Target, a halobacterial output domain-containing protein from Halobacteriales: MRRRVTDGGNSVDPTDRTAVRDHLERFSGSGTVTETDDGTLRADFSGRTHVAVAPDGTLDTGMPLHSFAGTPERLVFDHDSGELRAELDGESVYVFRRP

Starting design, a minibinder of 93 residues: SHFKSARDLLRHIKDALEEFLEELKEMPELVDWFKENLIDYLKETLPLMDRYGAAQFVQDQAKYILNEIDGMTADDLIKDTEALVDAIKKAIN

Predicted structure:
């Protein structure tokens, strides 16, 4: 079933801009990811919310109840469930759910 | 991260919940998404409330929401979250 190690395919170094962009586009839809002047990659969900990943890996989301997890070591995209997890020390410290 | 007191923690939570209520009132059709967000938030903040010694009636309202949230309409969610905000305001007054 799962050939890739849990952290190999859907688990992304948040500073790896190519991987982050690819996963954000899969997560939010092709053409929904933009890059800001400071290099932040931003996925927009029809104006209702967003996910933004800064070049240093800092995660920012538009969820109504913001939970700033700082700079996670990994971002884990579960495209089937619509969940994005921020991980620190191998544990999930934040979960974003797309609307 | 680190709060100076129960009062400081509760003020932070109150501000977040007021923002949540504003958004929910604007998009009540997304109530299920708001429920998921609030569940995660209360599960994260209840242990903090306990650790910092926040008033029990505030913690009880948060627990009530967690227990009943699956069956709430958007109006129910608004009403019961407003009750939590009011409880917090009373506790930090």
């Amino acid at each position: 079933m799962r050939r890739r190690v849990t952290d190999g395919g859907n688990s992304v170094d948040p500073t790896d801009r190519t991987a982050v962009r690819d996963h954000l586009e899969r997560f939010s839809g092709s053409g929904t990811v933009t890059e800001t002047d400071d290099g932040t990659l931003r996925a927009d969900f029809s104006g209702r919310t967003h996910v933004a990943v800064a070049p240093d890996g800092t995660l920012d989301t538009g969820m109504p109840l913001h939970s700033f997890a700082g700079t996670p070591e990994r971002l884990v995209f579960d495209h089937d469930s619509g969940e994005l997890r921020a991980e620190l020390d191998g544990e999930s410290v934040y979960v974003f759910r797309r609307p | 991260s680190h709060f100076k007191s129960a009062r400081d923690l509760l003020r932070h939570i109150k501000d977040a919940l007021e923002e949540f209520l504003e958004e929910l009132k604007e998009m009540p059709e997304l109530v299920d998404w708001f429920k998921e967000n609030l569940i995660d938030y209360l599960k994260e903040t209840l242990p903090l409330m306990d650790r910092y010694g926040a008033a029990q009636f505030v913690q009880d309202q948060a627990k009530y929401i967690l227990n009943e949230i699956d069956g709430m309409t958007a109006d129910d969610l608004i009403k019961d979250t407003e009750a939590l905000v009011d409880a917090i305001k009373k506790a930090i007054n």

The site considered here comprised three stretches of the target: Ser46 to Thr49, Met63 to His66, and Arg97 to Pro99. Each combined strand and loop residues. All structures below were modeled, and every verdict on binding was a prediction drawn from those models rather than a measurement.

The starting design, which had no reliable predicted placement on the target, served as the first running best. All mutations were made in the binder.

## Mutant 1

Leu30 to Val and Tyr41 to Ile were together expected to lower affinity for the target. The first shortened a loop side chain, and the second removed an aromatic ring from helix 2. Neither parent nor mutant docked convincingly, so no contact could explain the decline. The starting design was kept.

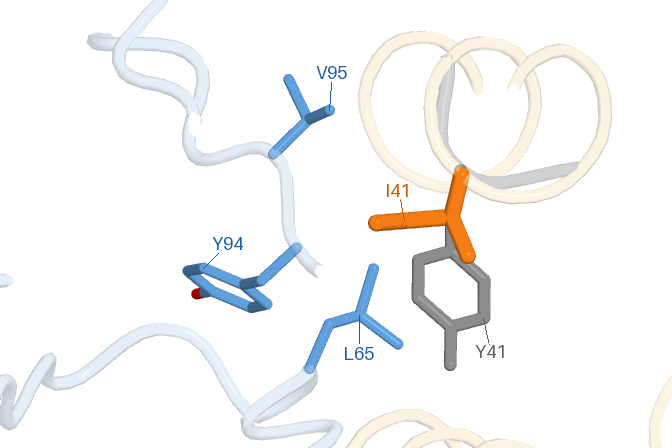
Tyr41 to Ile near target Leu65, Tyr94 and Val95, with the old binder laid onto the new pose and the old side chain gray, the new one orange and target residues blue. The close-ups each come from a single predicted structure, whose polar contacts are dashed; some don't hold up in repeat predictions, and the text doesn't count them.

## Mutant 2

With Trp33 to Ser and Leu38 to Ile, both in helix 2, predicted binding got worse. Serine gave up nearly all of tryptophan's nonpolar surface, while isoleucine added branching beside the backbone, which helices tolerate less well. Either might have mattered, but the placement remained uncertain, and both were dropped.

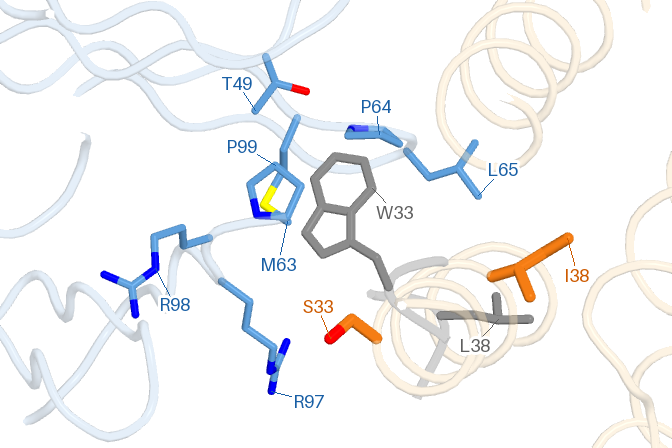
Trp33 to Ser and Leu38 to Ile, with target Met63, Pro64, Leu65 and Arg97.

## Mutant 3

The effect of Ala16 to Glu and Phe20 to Trp on predicted binding was roughly neutral. Helix 1 gained a negative charge and a larger aromatic ring, yet the binder still found no definite position on the target. The running best was unchanged.

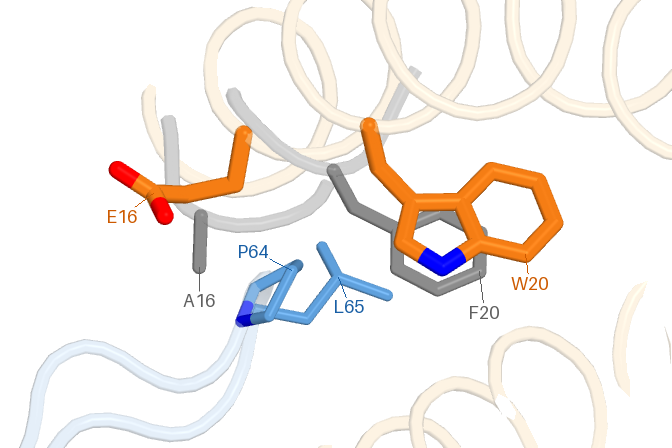
Phe20 to Trp and Ala16 to Glu, with target Pro64 and Leu65.

## Mutant 4

Trp33 to Leu and Leu38 to Arg were expected to weaken binding. Helix 2 lost a broad ring at one position and exchanged a hydrophobic side chain for a charged one at the other. Without a trustworthy model of the complex, the cause stayed open. Neither mutation was kept.

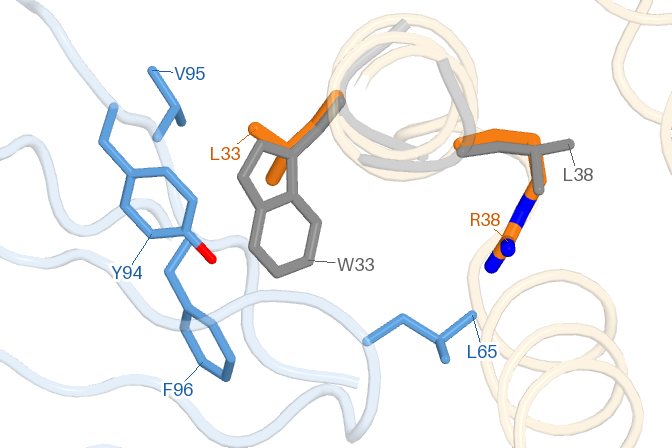
Trp33 to Leu and Leu38 to Arg near target Leu65, Tyr94, Val95 and Phe96, with the old binder laid onto the new pose.

## Mutant 5

When it came to Phe20 to Lys and Tyr41 to Met, computed binding deteriorated. Aromatic rings in helices 1 and 2 gave way to flexible chains, which generally pay a higher entropic price to pack. That was only a possible reason, since no dependable contacts were available. The pair was discarded.

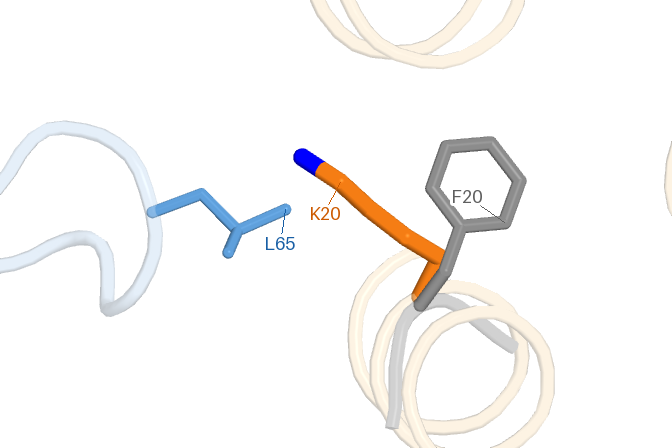
Phe20 to Lys near target Leu65, with the old binder laid onto the new pose.

## Mutant 6

The predicted effect of Glu19 to Tyr and Trp33 to Met was negative. Helix 1 traded a charge for a ring, while helix 2 lost a ring but stayed hydrophobic at position 33. The docking was again too uncertain to interpret, and the starting design stood.

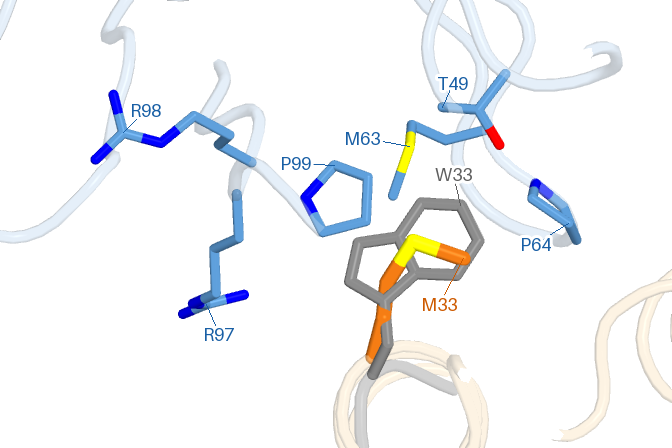
Trp33 to Met, with target Thr49, Met63, Pro64 and Arg97 to Pro99.

## Mutant 7

Glu23 to Tyr and Trp33 to Gln were expected to reduce affinity. Helix 1 lost an acid, and position 33 became smaller and polar. No contacts could be trusted, and the mutant was set aside. Every replacement of Trp33 so far had removed its aromatic character and accompanied a decline, although always alongside another mutation.

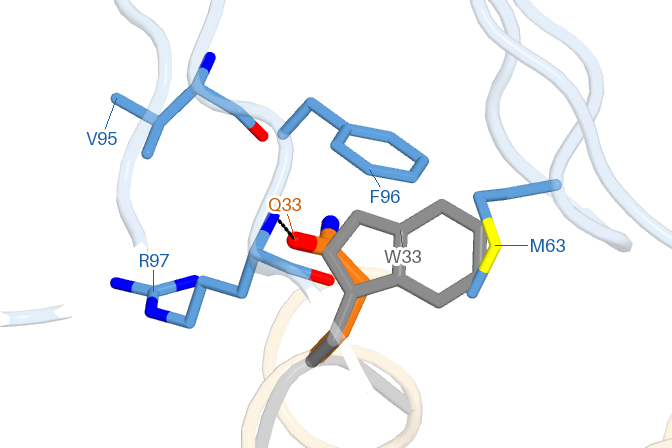
Trp33 to Gln near target Met63, Val95, Phe96 and Arg97, with the old binder laid onto the new pose.

## Mutant 8

With Phe20 to Tyr and Glu36 to Asp, predicted binding got better. The binder now took up a credible position, with Tyr20 in helix 1 resting against target Leu65 and Asp36 in helix 2 just grazing target Arg97.

Tyrosine retained a flat face suited to leucine while adding a polar hydroxyl, and aspartate held its negative charge closer to the backbone. Their separate contributions could not be distinguished. Both were carried forward in the new running best.

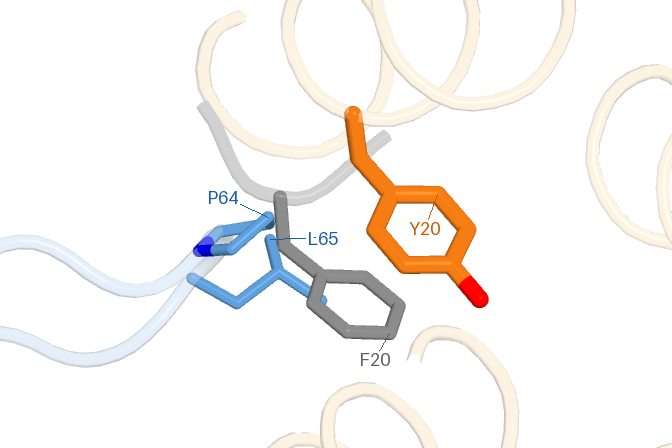
Phe20 to Tyr, with target Pro64 and Leu65.

## Mutant 9

The effect of Leu17 to Arg and Asn37 to Val on modeled binding was strongly negative. Leu17 in helix 1 had lightly touched target Leu65, and Asn37 in helix 2 had skimmed target Met63 to His66. The mutant no longer docked reliably.

Arginine may have brought charge too near a nonpolar surface, or valine may have failed where a hydrogen-bonding amide was needed. Mutant 8 remained the running best.

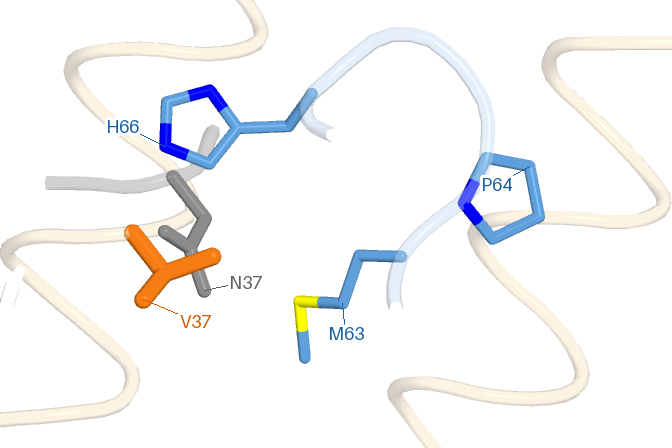
Asn37 to Val, with target Met63, Pro64 and His66.

## Mutant 10

Tyr20 to Phe and Leu30 to Phe were expected to lower affinity. Tyr20 had packed against target Leu65, and loop residue Leu30 against target Arg48, but the mutant had no clear placement. The decline fitted a benefit from the tyrosine hydroxyl, though a bulky ring in the loop could equally have been responsible. Both mutations were dropped.

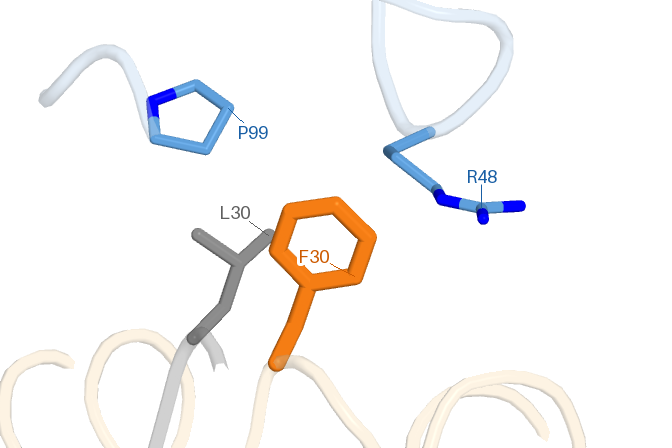
Leu30 to Phe, with target Arg48 and Pro99.

## Mutant 11

As for Asp40 to His and Glu44 to Asn, predicted binding got worse. Both helix 2 acids had made only glancing contact with target His66, and the binder's position became uncertain without them. Such light contacts explained little, although losing negative charge near an arginine-bearing site may have weakened attraction. The acids were retained.

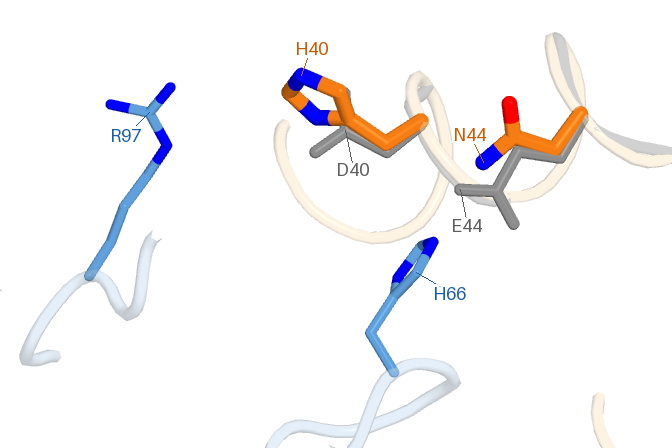
Asp40 to His and Glu44 to Asn near target His66 and Arg97, with the mutant laid onto the earlier design's pose.

## Mutant 12

The computed effect of Phe34 to Tyr and Tyr41 to Leu was negative. In helix 2, Phe34 had lain against target Pro64 and Tyr41 against target Leu65, and no dependable arrangement survived the mutations. A hydroxyl may have been awkward beside the proline, or leucine may have covered Leu65 less well than a ring. The running best stood.

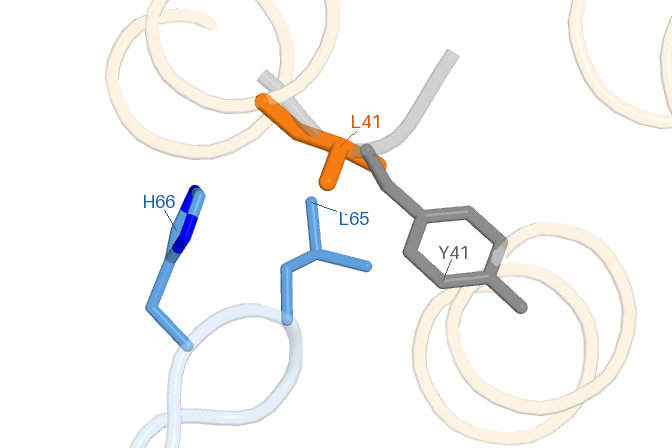
Tyr41 to Leu, with target Leu65 and His66.

## Mutant 13

Tyr41 to Ile and Glu44 to Lys were expected to weaken binding. The mutations removed the ring from beside target Leu65 and reversed a charge at the edge of target His66, leaving the docking unresolved. Isoleucine, methionine and leucine at position 41 had now all appeared in poorer mutants, suggesting that hydrophobicity alone could not replace tyrosine. Neither mutation was kept.

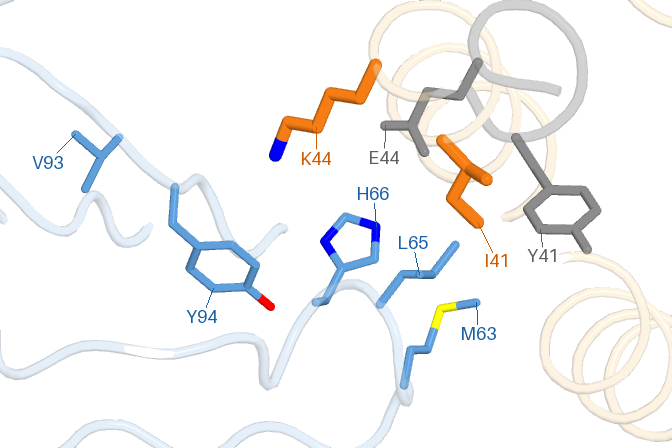
Tyr41 to Ile and Glu44 to Lys, with target Met63, Leu65, His66, Val93 and Tyr94.

## Mutant 14

When it came to Trp33 to Tyr and Asp80 to Val, predicted binding got much better. Trp33 had packed against target Thr49, Met63, Pro64, Arg97 and Pro99 while hydrogen bonding to the Arg97 backbone. Tyr33 gave up Thr49, reached Arg98 and preserved the rest, including the hydrogen bond. Position 80, in helix 4, made no consistent target contact before or after.

The interface also shifted elsewhere. Binder Met27 and Leu30 stopped packing against target Arg48, and binder Glu29 lost its salt bridge to it. Instead, helix 1 engaged that arginine, with Glu22 forming a salt bridge and Glu23 a hydrogen bond to its backbone. Binder Tyr20 also gained contact with target Pro64.

The smaller ring, still able to donate a hydrogen bond, plausibly let the binder seat differently, but an indirect contribution from Val80 could not be excluded. Both mutations were carried into the new running best.

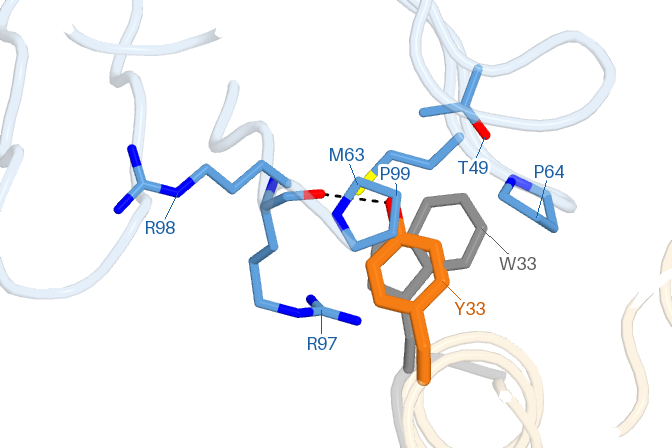
Trp33 to Tyr, with target Thr49, Met63, Pro64 and Arg97 to Pro99.

## Mutant 15

The effect of Tyr33 to Asp and Leu38 to Val on predicted binding was severely negative. Tyr33 had spanned target Met63, Pro64 and Arg97 to Pro99, while Leu38 had met target Leu65. The mutant lost any convincing placement.

Aspartate was probably too short and polar to replace the ring, even with arginines nearby, and valine may have fallen short of Leu65. Mutant 14 remained the running best.

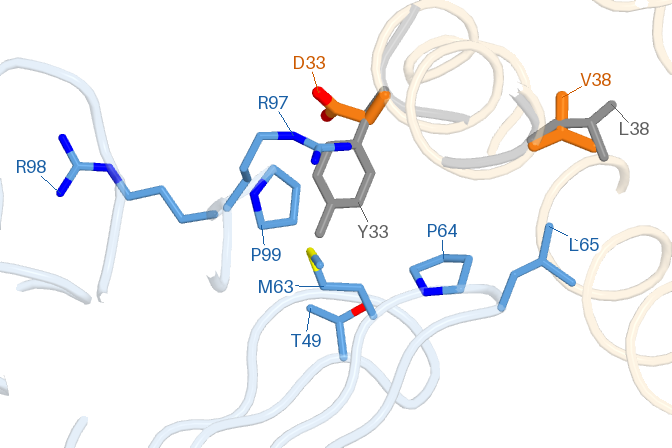
Tyr33 to Asp and Leu38 to Val near target Met63 to Leu65 and Arg97 to Pro99, with the mutant laid onto the earlier design's pose.

## Mutant 16

Glu22 to Asp and Asp40 to Gln were expected to leave affinity essentially intact. Glu22 had formed a salt bridge with target Arg48, whereas the shorter Asp22 held no lasting contact. Asp40, by now paired with target Arg97, gave way to a neutral glutamine that packed against target His66.

Either these salt bridges contributed little, as is common for pairs exposed to water, or the new packing offset their loss. The mutations were not adopted.

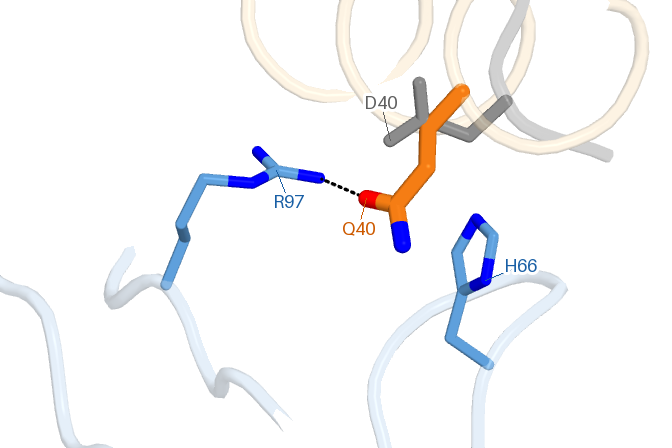
Asp40 to Gln, with target His66 and Arg97.

## Mutant 17

With Glu22 to Arg and Glu23 to Asp, modeled binding got worse. Arg22 put a positive charge close to target Arg48, replacing attraction with likely repulsion. Asp23 kept a salt bridge to Arg48 but lacked the packing and backbone hydrogen bond that Glu23 had supplied, presumably because it was shorter. Either change could have caused the decline, and both glutamates were retained.

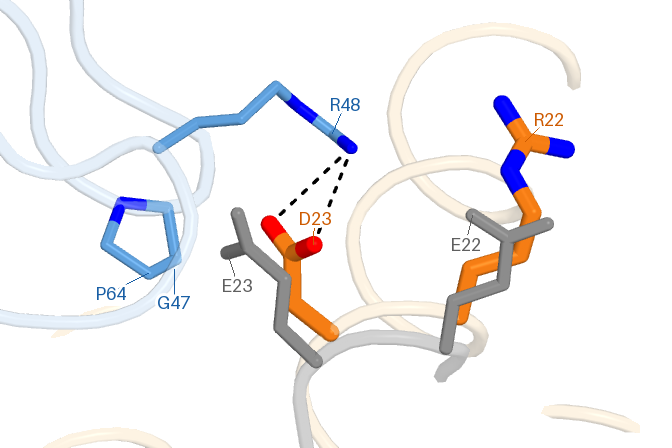
Glu23 to Asp and Glu22 to Arg, with target Gly47, Arg48 and Pro64.

## Mutant 18

The predicted effect of Glu22 to Leu and Glu44 to Arg was strongly negative. Glu22 had paired with target Arg48, Glu44 had only brushed target His66, and the mutant could not be placed with confidence.

Because mutant 16 had tolerated losing the salt bridge at position 22, that loss alone seemed an unlikely explanation. The shift toward positive charge, facing a site with several arginines, was a more plausible one. The pair was discarded.

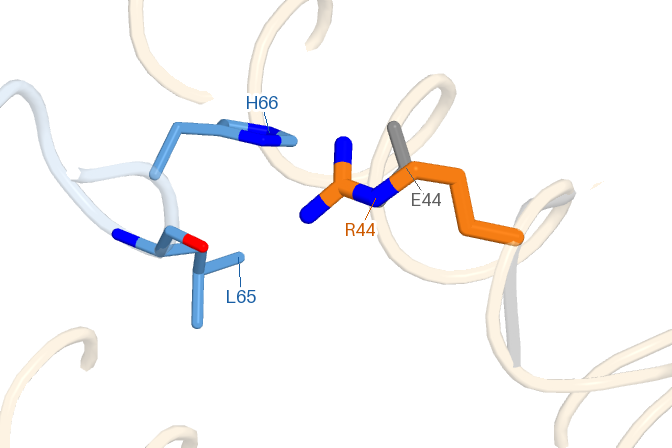
Glu44 to Arg near target Leu65 and His66, with the mutant laid onto the earlier design's pose.

## The final design and its interface

The overall best was mutant 14, which carried Phe20 to Tyr, Trp33 to Tyr, Glu36 to Asp and Asp80 to Val. It was predicted to bind far better than the starting design, through a confidently modeled interface.

Final sequence: SHFKSARDLLRHIKDALEEYLEELKEMPELVDYFKDNLIDYLKETLPLMDRYGAAQFVQDQAKYILNEIDGMTADDLIKVTEALVDAIKKAIN

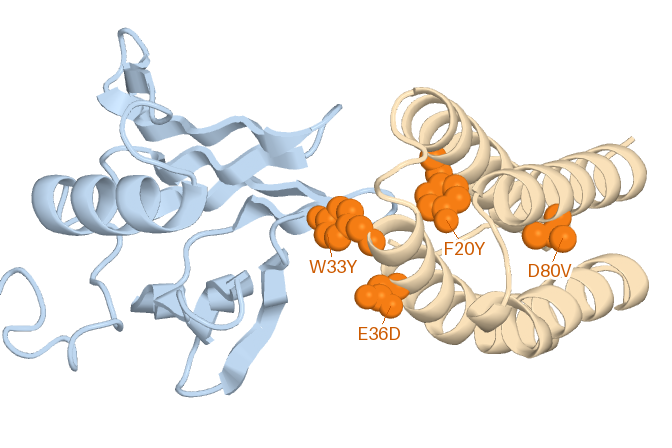
The whole final complex, with the target pale blue, the binder pale orange and the side chains that differ from the start shown as orange spheres.

Because mutations always came in pairs, the preferences at single positions remained inferences. The predictions favored aromatic and hydrophobic cover for target Pro64 and Leu65. Binder Tyr20 met both, Phe34 met the proline, and Leu38 and Tyr41 met the leucine, with Tyr41 also reaching target His66. At binder position 33 they favored tyrosine, whose ring spanned target Met63, Pro64 and Arg97 to Pro99 and which hydrogen bonded to the Arg97 backbone.

Polar partners surrounded this packing. Binder Asn37 made a backbone hydrogen bond with target His66 and another hydrogen bond with Arg97. Binder Glu23 engaged both the charge and the backbone of target Arg48, while the salt bridges from Glu22 and Asp40 appeared more dispensable. In the binder's loop, Met27 rested on target Ser46 and Gly47, and Leu30 on target Pro99.

The predictions argued against giving up the rings at binder positions 20, 33 and 41, replacing Asn37 with a nonpolar residue, shortening Glu23 or Leu38, and placing positive charge at 17, 22, 38 or 44. They favored a binder that covered the target's nonpolar patch with rings and offered amide and acidic side chains to the arginines around it.